Design review of a nanobody against bacterial ribosomal protein uL29

The starting design is a 121-residue nanobody with no reliably predicted position on its target, uL29, a protein of the bacterial large ribosomal subunit. All structures and effects described here come from computation, not experiment.

Target: MKVTELRNYTDDELKRLLEEKKRRLMELRFQHAMGQLRNTSLIEETKRDIARVKTILRERELGIRR

Starting design: QVQLVESGGGLVQAGGSLRLSCAASGFTSRNYLLHWYRQAPGKEREWVAAIAAANGDTHYADSVKGRFTISRDNAKNTVYLQMNSLKPEDTAVYYCNVLEAKSGYRFEEYWGQGTQVTVSS

Co-folded model of the target and the binder:
């Protein structure tokens, strides 16, 4: 997802999305470790989404709302 | 057949501790990922923690990280969730869940019946 799209989400929506993405990443890593993950690019896509969500939440904590 | 039985739930005051157990039987390999989930009344089921049976890797939701510890006793085929510094928002039915890898890019999922944890303020 693009950062600009994520900035329209509320804090509660971002927190829910973050937890879902973390759960998904853990399952993808398990599938990959077992040799059972067909599309390995999903791991990197999910990691990027997590990083983007974390960045927006931290910006809101530190200063955007000033 | 795979069977999952949770135990250890109860009533505890905020700041207290509980240890949940998930007794797992019927597995023929260590190719499974065991989760703890929880569900409060009127809310969607929430993932809490996981442990991979093969290598012992652990993972936690941010809401419980640093307070909860997942571990496995291979000799007893039992996974534990040690819950410390409990808060009223931790009140839920806690479920263990196993995702077992099968051949051919297939997985099977199993659920326990759940155990109630109530944290009073």
């Amino acid at each position: 997802m693009k950062v600009t799209e994520l900035r329209n989400y509320t804090d509660d929506e971002l927190k829910r999305l973050l937890e879902e993405k973390k759960r998904r990443l853990m399952e993808l890593r398990f599938q990959h470790a077992m040799g059972q993950l067909r599309n390995t690019s999903l791991i990197e896509e999910t990691k990027r989404d997590i990083a983007r969500v974390k960045t927006i939440l931290r910006e809101r904590e530190l200063g955007i709302r000033r | 057949q795979v069977q999952l039985v949770e135990s250890g739930g109860g009533l505890v005051q905020a700041g207290g501790s509980l240890r949940l157990s998930c007794a797992a039987s019927g597995f023929t390999s260590r190719n499974y990922l065991l989760h703890w989930y929880r569900q409060a009344p009127g809310k969607e089921r929430e993932w809490v923690a996981a442990i991979a049976a093969a290598n012992g890797d652990t993972h936690y939701a941010d809401s419980v990280k640093g307070r909860f510890t997942i571990s496995r006793d291979n000799a007893k085929n039992t996974v534990y969730l040690q819950m410390n510094s409990l808060k009223p928002e931790d009140t839920a039915v806690y479920y263990c869940n196993v995702l077992e890898a099968k051949s051919g890019y297939r997985f099977e999922e199993y659920w326990g019946q759940g155990t109630q944890v109530t944290v009073s303020s």

Numbering is sequential along each chain and follows no antibody scheme. Each step changes the baseline, the best nanobody so far, and CDR1, CDR2 and CDR3 are its binding loops.

The first change, F107Q in CDR3, seems to do nothing for predicted binding. An aromatic ring becomes a polar amide, but neither version can be placed reliably, so there are no contacts to compare.

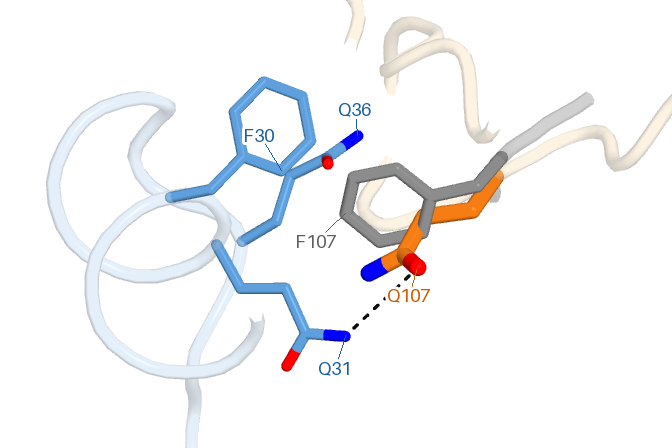
F107Q near target F30, Q31 and Q36, with the old side chain gray, the new one orange and target residues blue. Throughout, dashed lines are the polar contacts of just the one model drawn; only those that persist from model to model count as bonds in the text.

For Y105F, also in CDR3, the predicted verdict is an equivalent binder. Removing the hydroxyl leaves the placement uncertain, and the starting design remains the baseline.

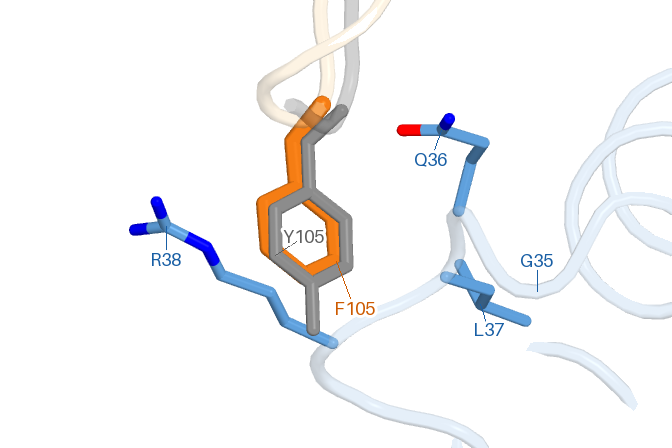
Y105F beside target residues G35 to R38.

Predicted affinity with A52I in CDR2 is improved. The nanobody now takes a definite position, with I52 against target M26 and F30. The larger hydrophobic side chain probably reaches a nonpolar patch on the helix that alanine is too short to cover. A52I is carried forward.

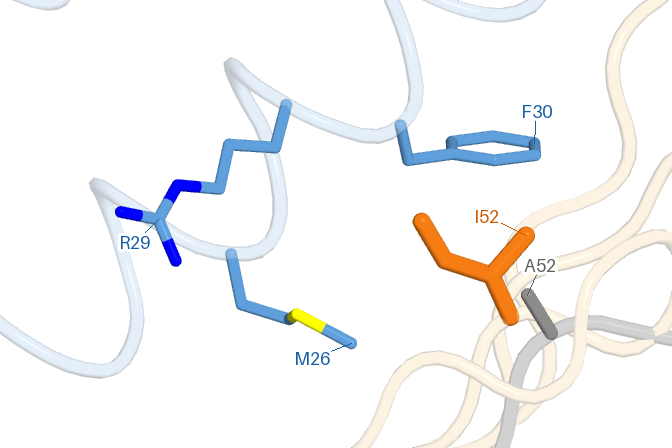
A52I with target M26, R29 and F30.

L33F in CDR1 is a large predicted regression from the baseline. Leucine lies against target M26, E27 and F30, whereas the phenylalanine variant has no dependable placement. Both residues are hydrophobic, which suggests that shape matters here and the rigid ring fits poorly. L33 stays.

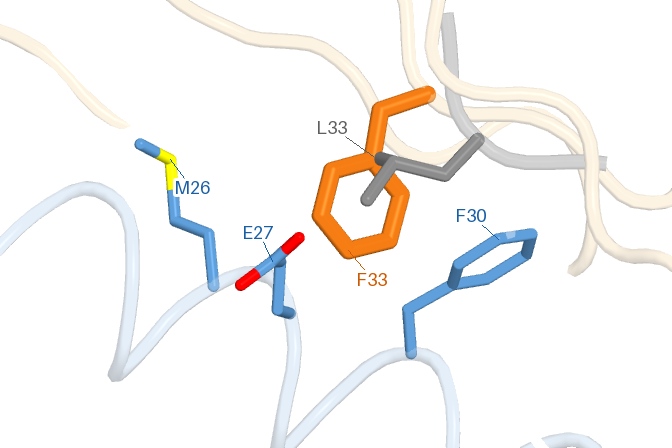
L33F with target M26, E27 and F30.

Against the baseline, K102F+Y105E in CDR3 ranks lower for predicted binding. Beforehand, K102 makes a backbone hydrogen bond to target Q36, and Y105 rests on target Q36 and R38 in the loop after the helix. Afterwards the complex is uncertain. Neither change can be blamed alone, and both are dropped.

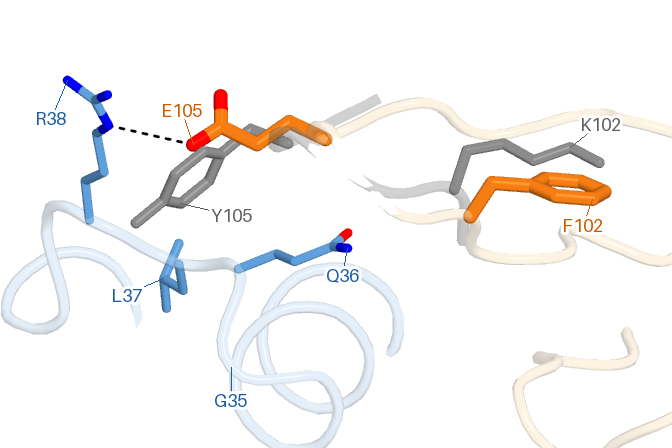
K102F+Y105E beside target residues G35 to R38.

The I51L change in CDR2 appears to make no difference to predicted binding. Either isomer only grazes target M26. Neighbouring binder residue I52 gains contact with target R29, but without evident benefit, so the baseline stands.

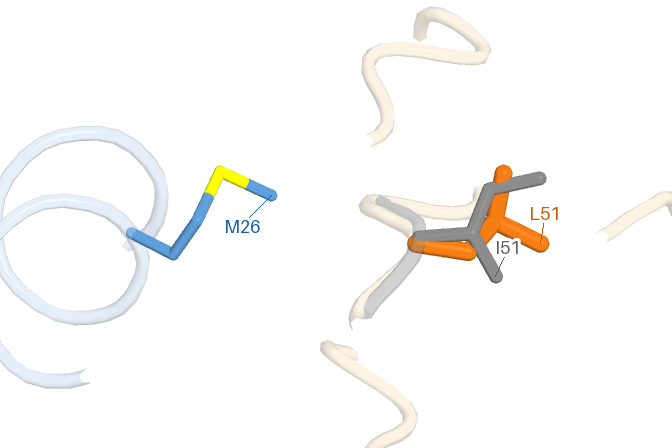
I51L with target M26.

For L33E, the predicted verdict is a severely impaired binder. The reliable placement disappears, as it does with phenylalanine. A carboxylate is probably a poor substitute for leucine against target M26 and F30, and target E27 may repel it. The change is dropped.

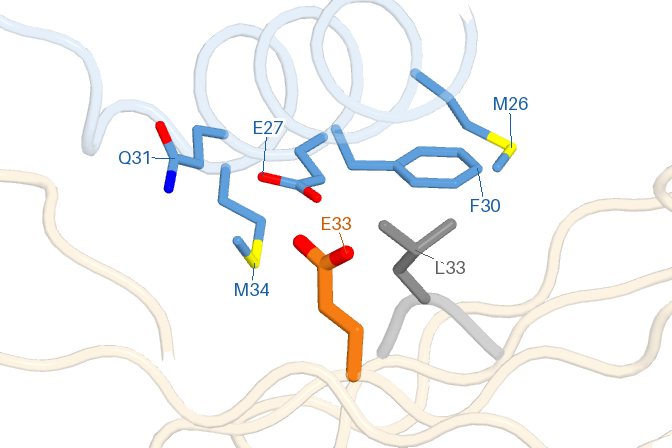
L33E with target M26, E27, F30, Q31 and M34.

Expected affinity with L99N in CDR3 is essentially unaltered. Leucine sits against target F30, while asparagine hardly reaches it, so this particular contact seems dispensable. The baseline keeps L99.

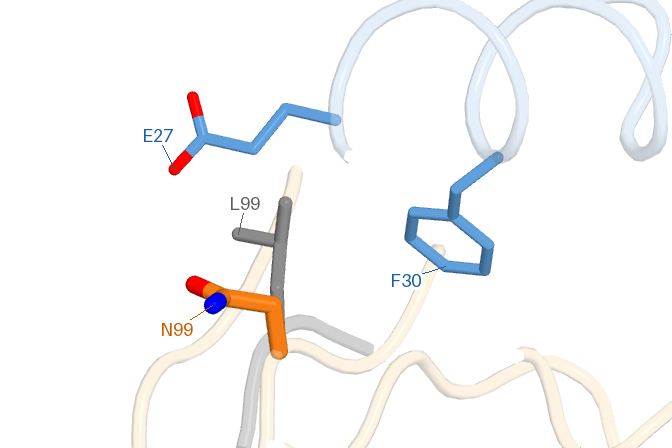
L99N with target E27 and F30.

L33D falls far below the baseline in predicted binding and is discarded. The shorter acid also leaves the nanobody without a clear position. Taken together, the substitutions at 33 suggest that the site formed by target M26, E27 and F30 needs both leucine's nonpolar character and something near its shape.

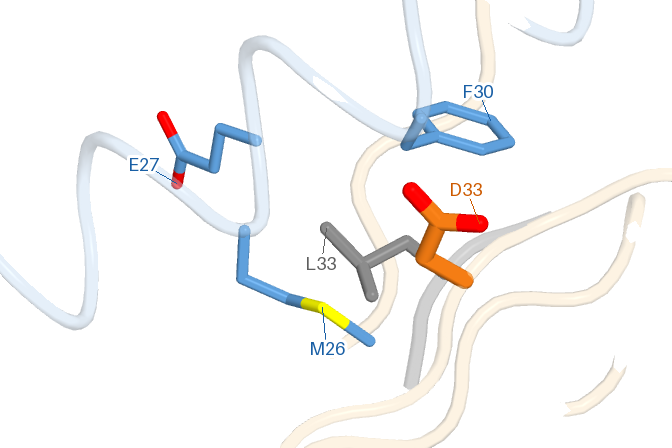
L33D laid onto the earlier design's pose, with target M26, E27 and F30.

Compared with the baseline, H59E in CDR2 ranks far higher for predicted binding. Histidine touches target M26 and hydrogen-bonds to target R29. Glutamate keeps the M26 contact and lies along target K22, forming a salt bridge with it. Elsewhere, binder Y60 gains a backbone hydrogen bond to K22, while R29 gains contact with binder I52 and a salt bridge with binder D57. An acid plausibly suits this positively charged stretch of helix and settles the surrounding residues against it. H59E joins the baseline.

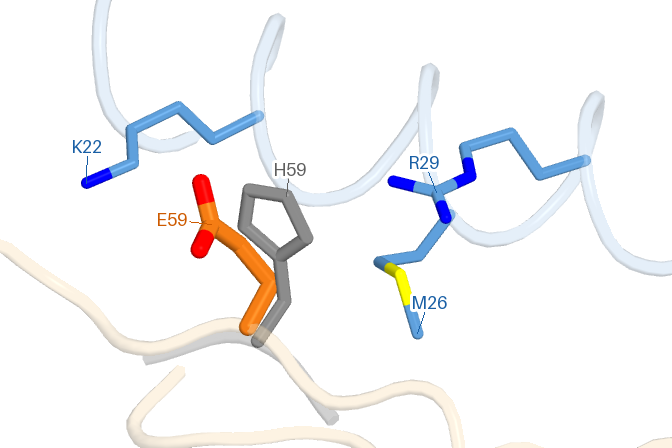
H59E with target K22, M26 and R29.

The I52Y+A101K pair is predicted to hurt badly. In the baseline, I52 covers target M26, R29 and F30, and A101 in CDR3 meets target F30 and M34. The variant cannot be placed with confidence. Tyrosine may crowd the helix, or lysine may bring bulk and charge to a nonpolar spot, but this step cannot separate the two. Neither is kept.

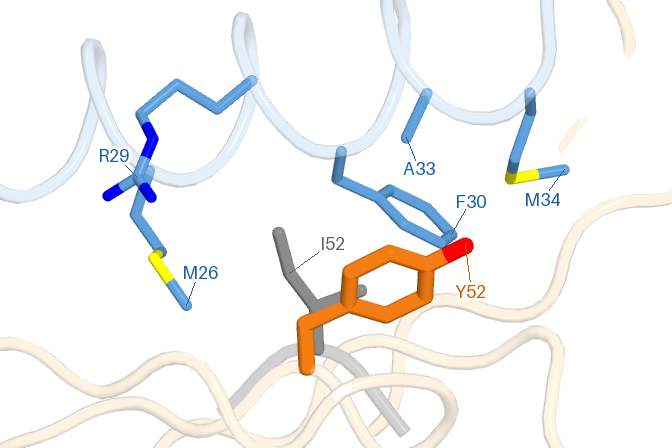
I52Y with target M26, R29, F30, A33 and M34.

For H35Y+L99V, the predicted verdict is an improved binder. H35 in CDR1 only brushes target R23 and E27, whereas tyrosine lies against R23 and hydrogen-bonds to its backbone. L99, which by now touches target E27 and F30, becomes a valine that keeps only F30. Binder framework residue W47 gains contact with target E19 and a hydrogen bond to its backbone. In exchange, binder Y37 loses its contact with R23, and binder D57 its salt bridge with target R29. Tyrosine's longer reach may explain the gain, but neither change is tested alone. Both are carried forward.

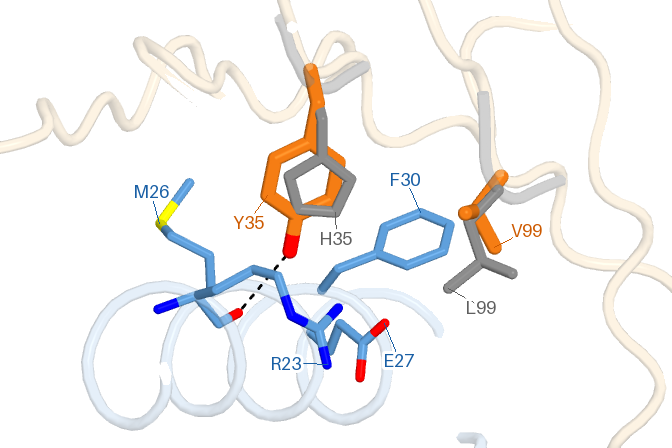
H35Y+L99V with target R23, M26, E27 and F30.

Modelled affinity with D57E in CDR2 is about the same. Aspartate now just skims target M26, and the longer glutamate forms a salt bridge with target R29. The ion pair may only repay the cost of shedding water and fixing flexible side chains. D57 stays.

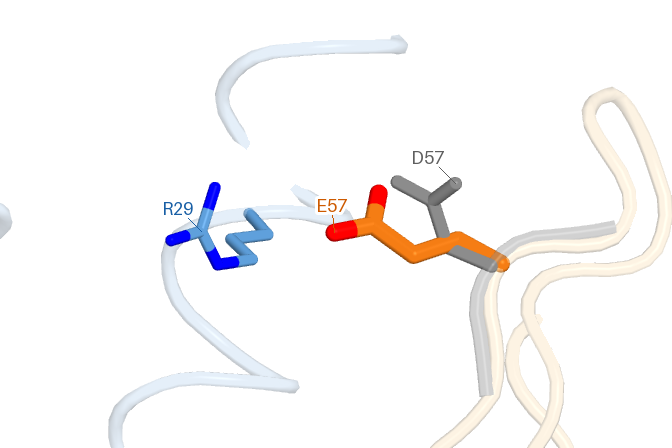
D57E with target R29.

D57E+Y105G brings no appreciable predicted shift from the baseline. Here E57 makes only glancing contact with target M26 and R29. Y105 has a backbone hydrogen bond to target Q36 and leans on Q36 and R38, while glycine scarcely meets Q36. Binder A101 also loses target F30, and binder K102 its backbone hydrogen bond to Q36. The contacts do not explain why these losses cost so little. The pair is not adopted.

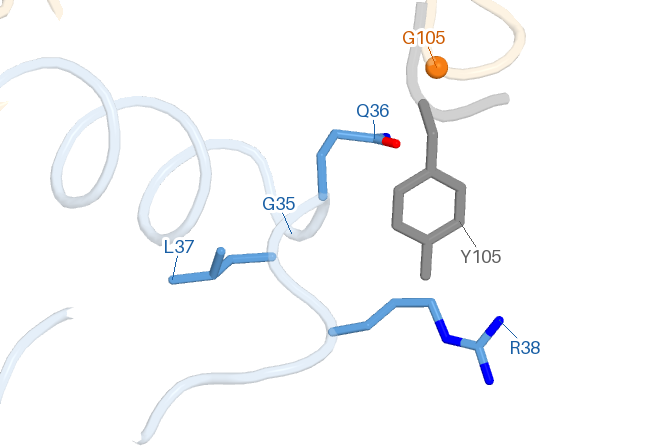
Y105G from the paired variant, beside target residues G35 to R38.

Set against the baseline, Y105G alone ranks about equally for predicted binding and is not kept. The same contacts disappear, so D57E is unlikely to be masking a penalty in the previous step. The tyrosine's hold on the target loop appears to contribute little.

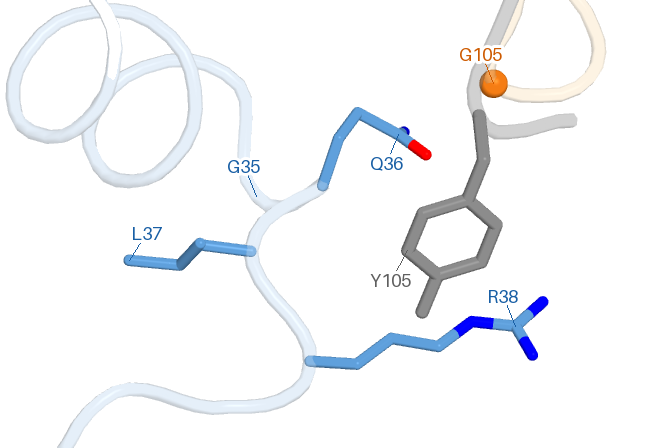
Y105G alone, beside target residues G35 to R38.

The A54S+Y105E pair seems to weaken predicted binding. Position 54 in CDR2 stays at the fringe of target M34. E105 keeps contact with target Q36 and forms a salt bridge with target R38, but lacks the backbone hydrogen bond to Q36. Glycine loses that bond harmlessly, so its loss is an unlikely explanation. Both variants containing Y105E do worse, which casts suspicion on the acid without isolating it. The baseline stands.

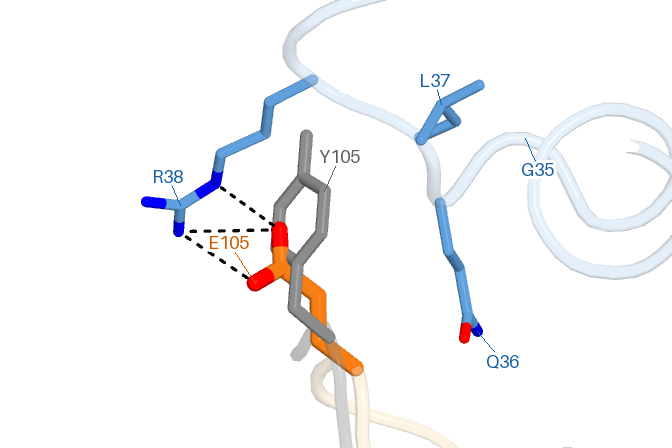
Y105E beside target residues G35 to R38.

For T58I in CDR2, the computed verdict is a comparable binder. Both side chains are marginal to target M26, and binder W47 loses its packing against target E19 at no clear cost. T58 stays.

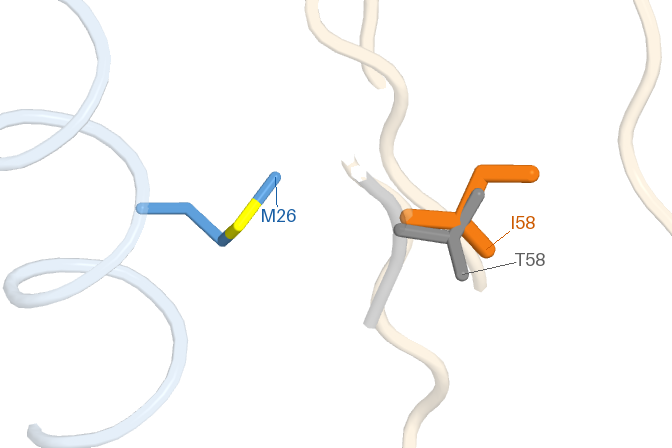
T58I with target M26.

Predicted affinity with the reversion E59H is heavily compromised. In this baseline E59 lies against target K22 and M26, though without its earlier salt bridge, and histidine retains only M26. Binder Y60 loses its backbone hydrogen bond to K22, and binder W47 and I52 lose their packing against target E19 and R29, respectively. Glutamate therefore seems to support a whole set of contacts, beyond any single ion pair. E59 is retained.

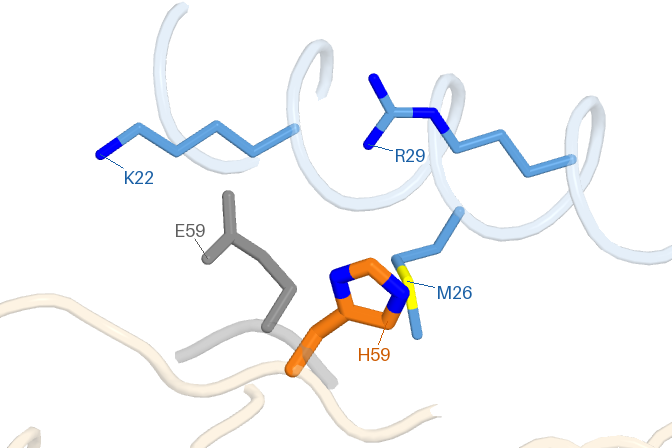
E59H with target K22, M26 and R29.

Y32W+A50F is a steep predicted decline from the baseline. Y32 in CDR1 lightly touches target F30, A50 in CDR2 sits directly against target M26, and enlarging both leaves no trustworthy placement. Crowding at 50 is a plausible cause, although the tryptophan may contribute. Both changes are dropped.

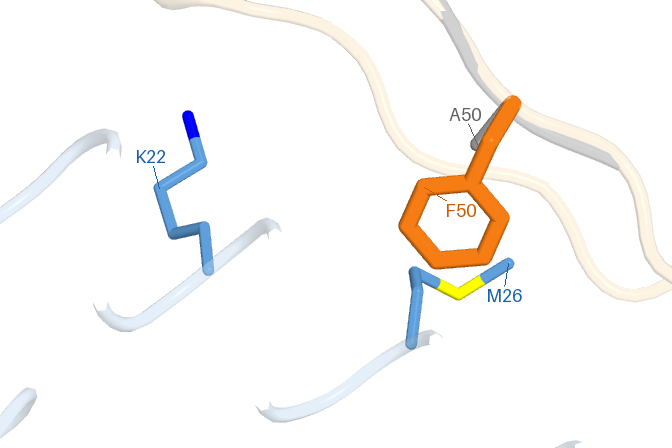
A50F laid onto the earlier design's pose, with target K22 and M26.

The best design overall carries H35Y+A52I+H59E+L99V. Its interface is confidently modelled, and its predicted binding is far better than that of the starting design.

Final design: QVQLVESGGGLVQAGGSLRLSCAASGFTSRNYLLYWYRQAPGKEREWVAAIIAANGDTEYADSVKGRFTISRDNAKNTVYLQMNSLKPEDTAVYYCNVVEAKSGYRFEEYWGQGTQVTVSS

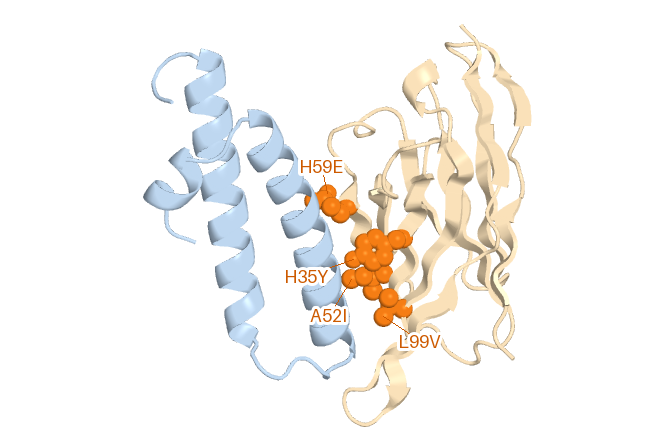
The whole final complex, with the target pale blue, the binder pale orange and the side chains that differ from the start as orange spheres.

The predictions favor a binder that covers target M26 and F30 with closely fitting aliphatic side chains: leucine at 33 and isoleucine at 52, flanked by alanines at 50 and 101. They strongly favor glutamate over histidine at 59, beside target K22, which in the final model also has a backbone hydrogen bond with binder Y60 and a salt bridge with binder D62. Tyrosine at 35 and valine at 99 are favored as a pair, meeting target R23 and F30, while binder W47 extends the interface to target E19.

The predictions are largely indifferent to the changes tried at binder positions 51, 57 and 58, and to removing the ring at 105, and an added salt bridge is no guarantee of a gain. They argue against an acid or phenylalanine at 33. On the weaker evidence of paired changes, they also discourage aromatic bulk at 50 or 52, lysine at 101 and glutamate at 105.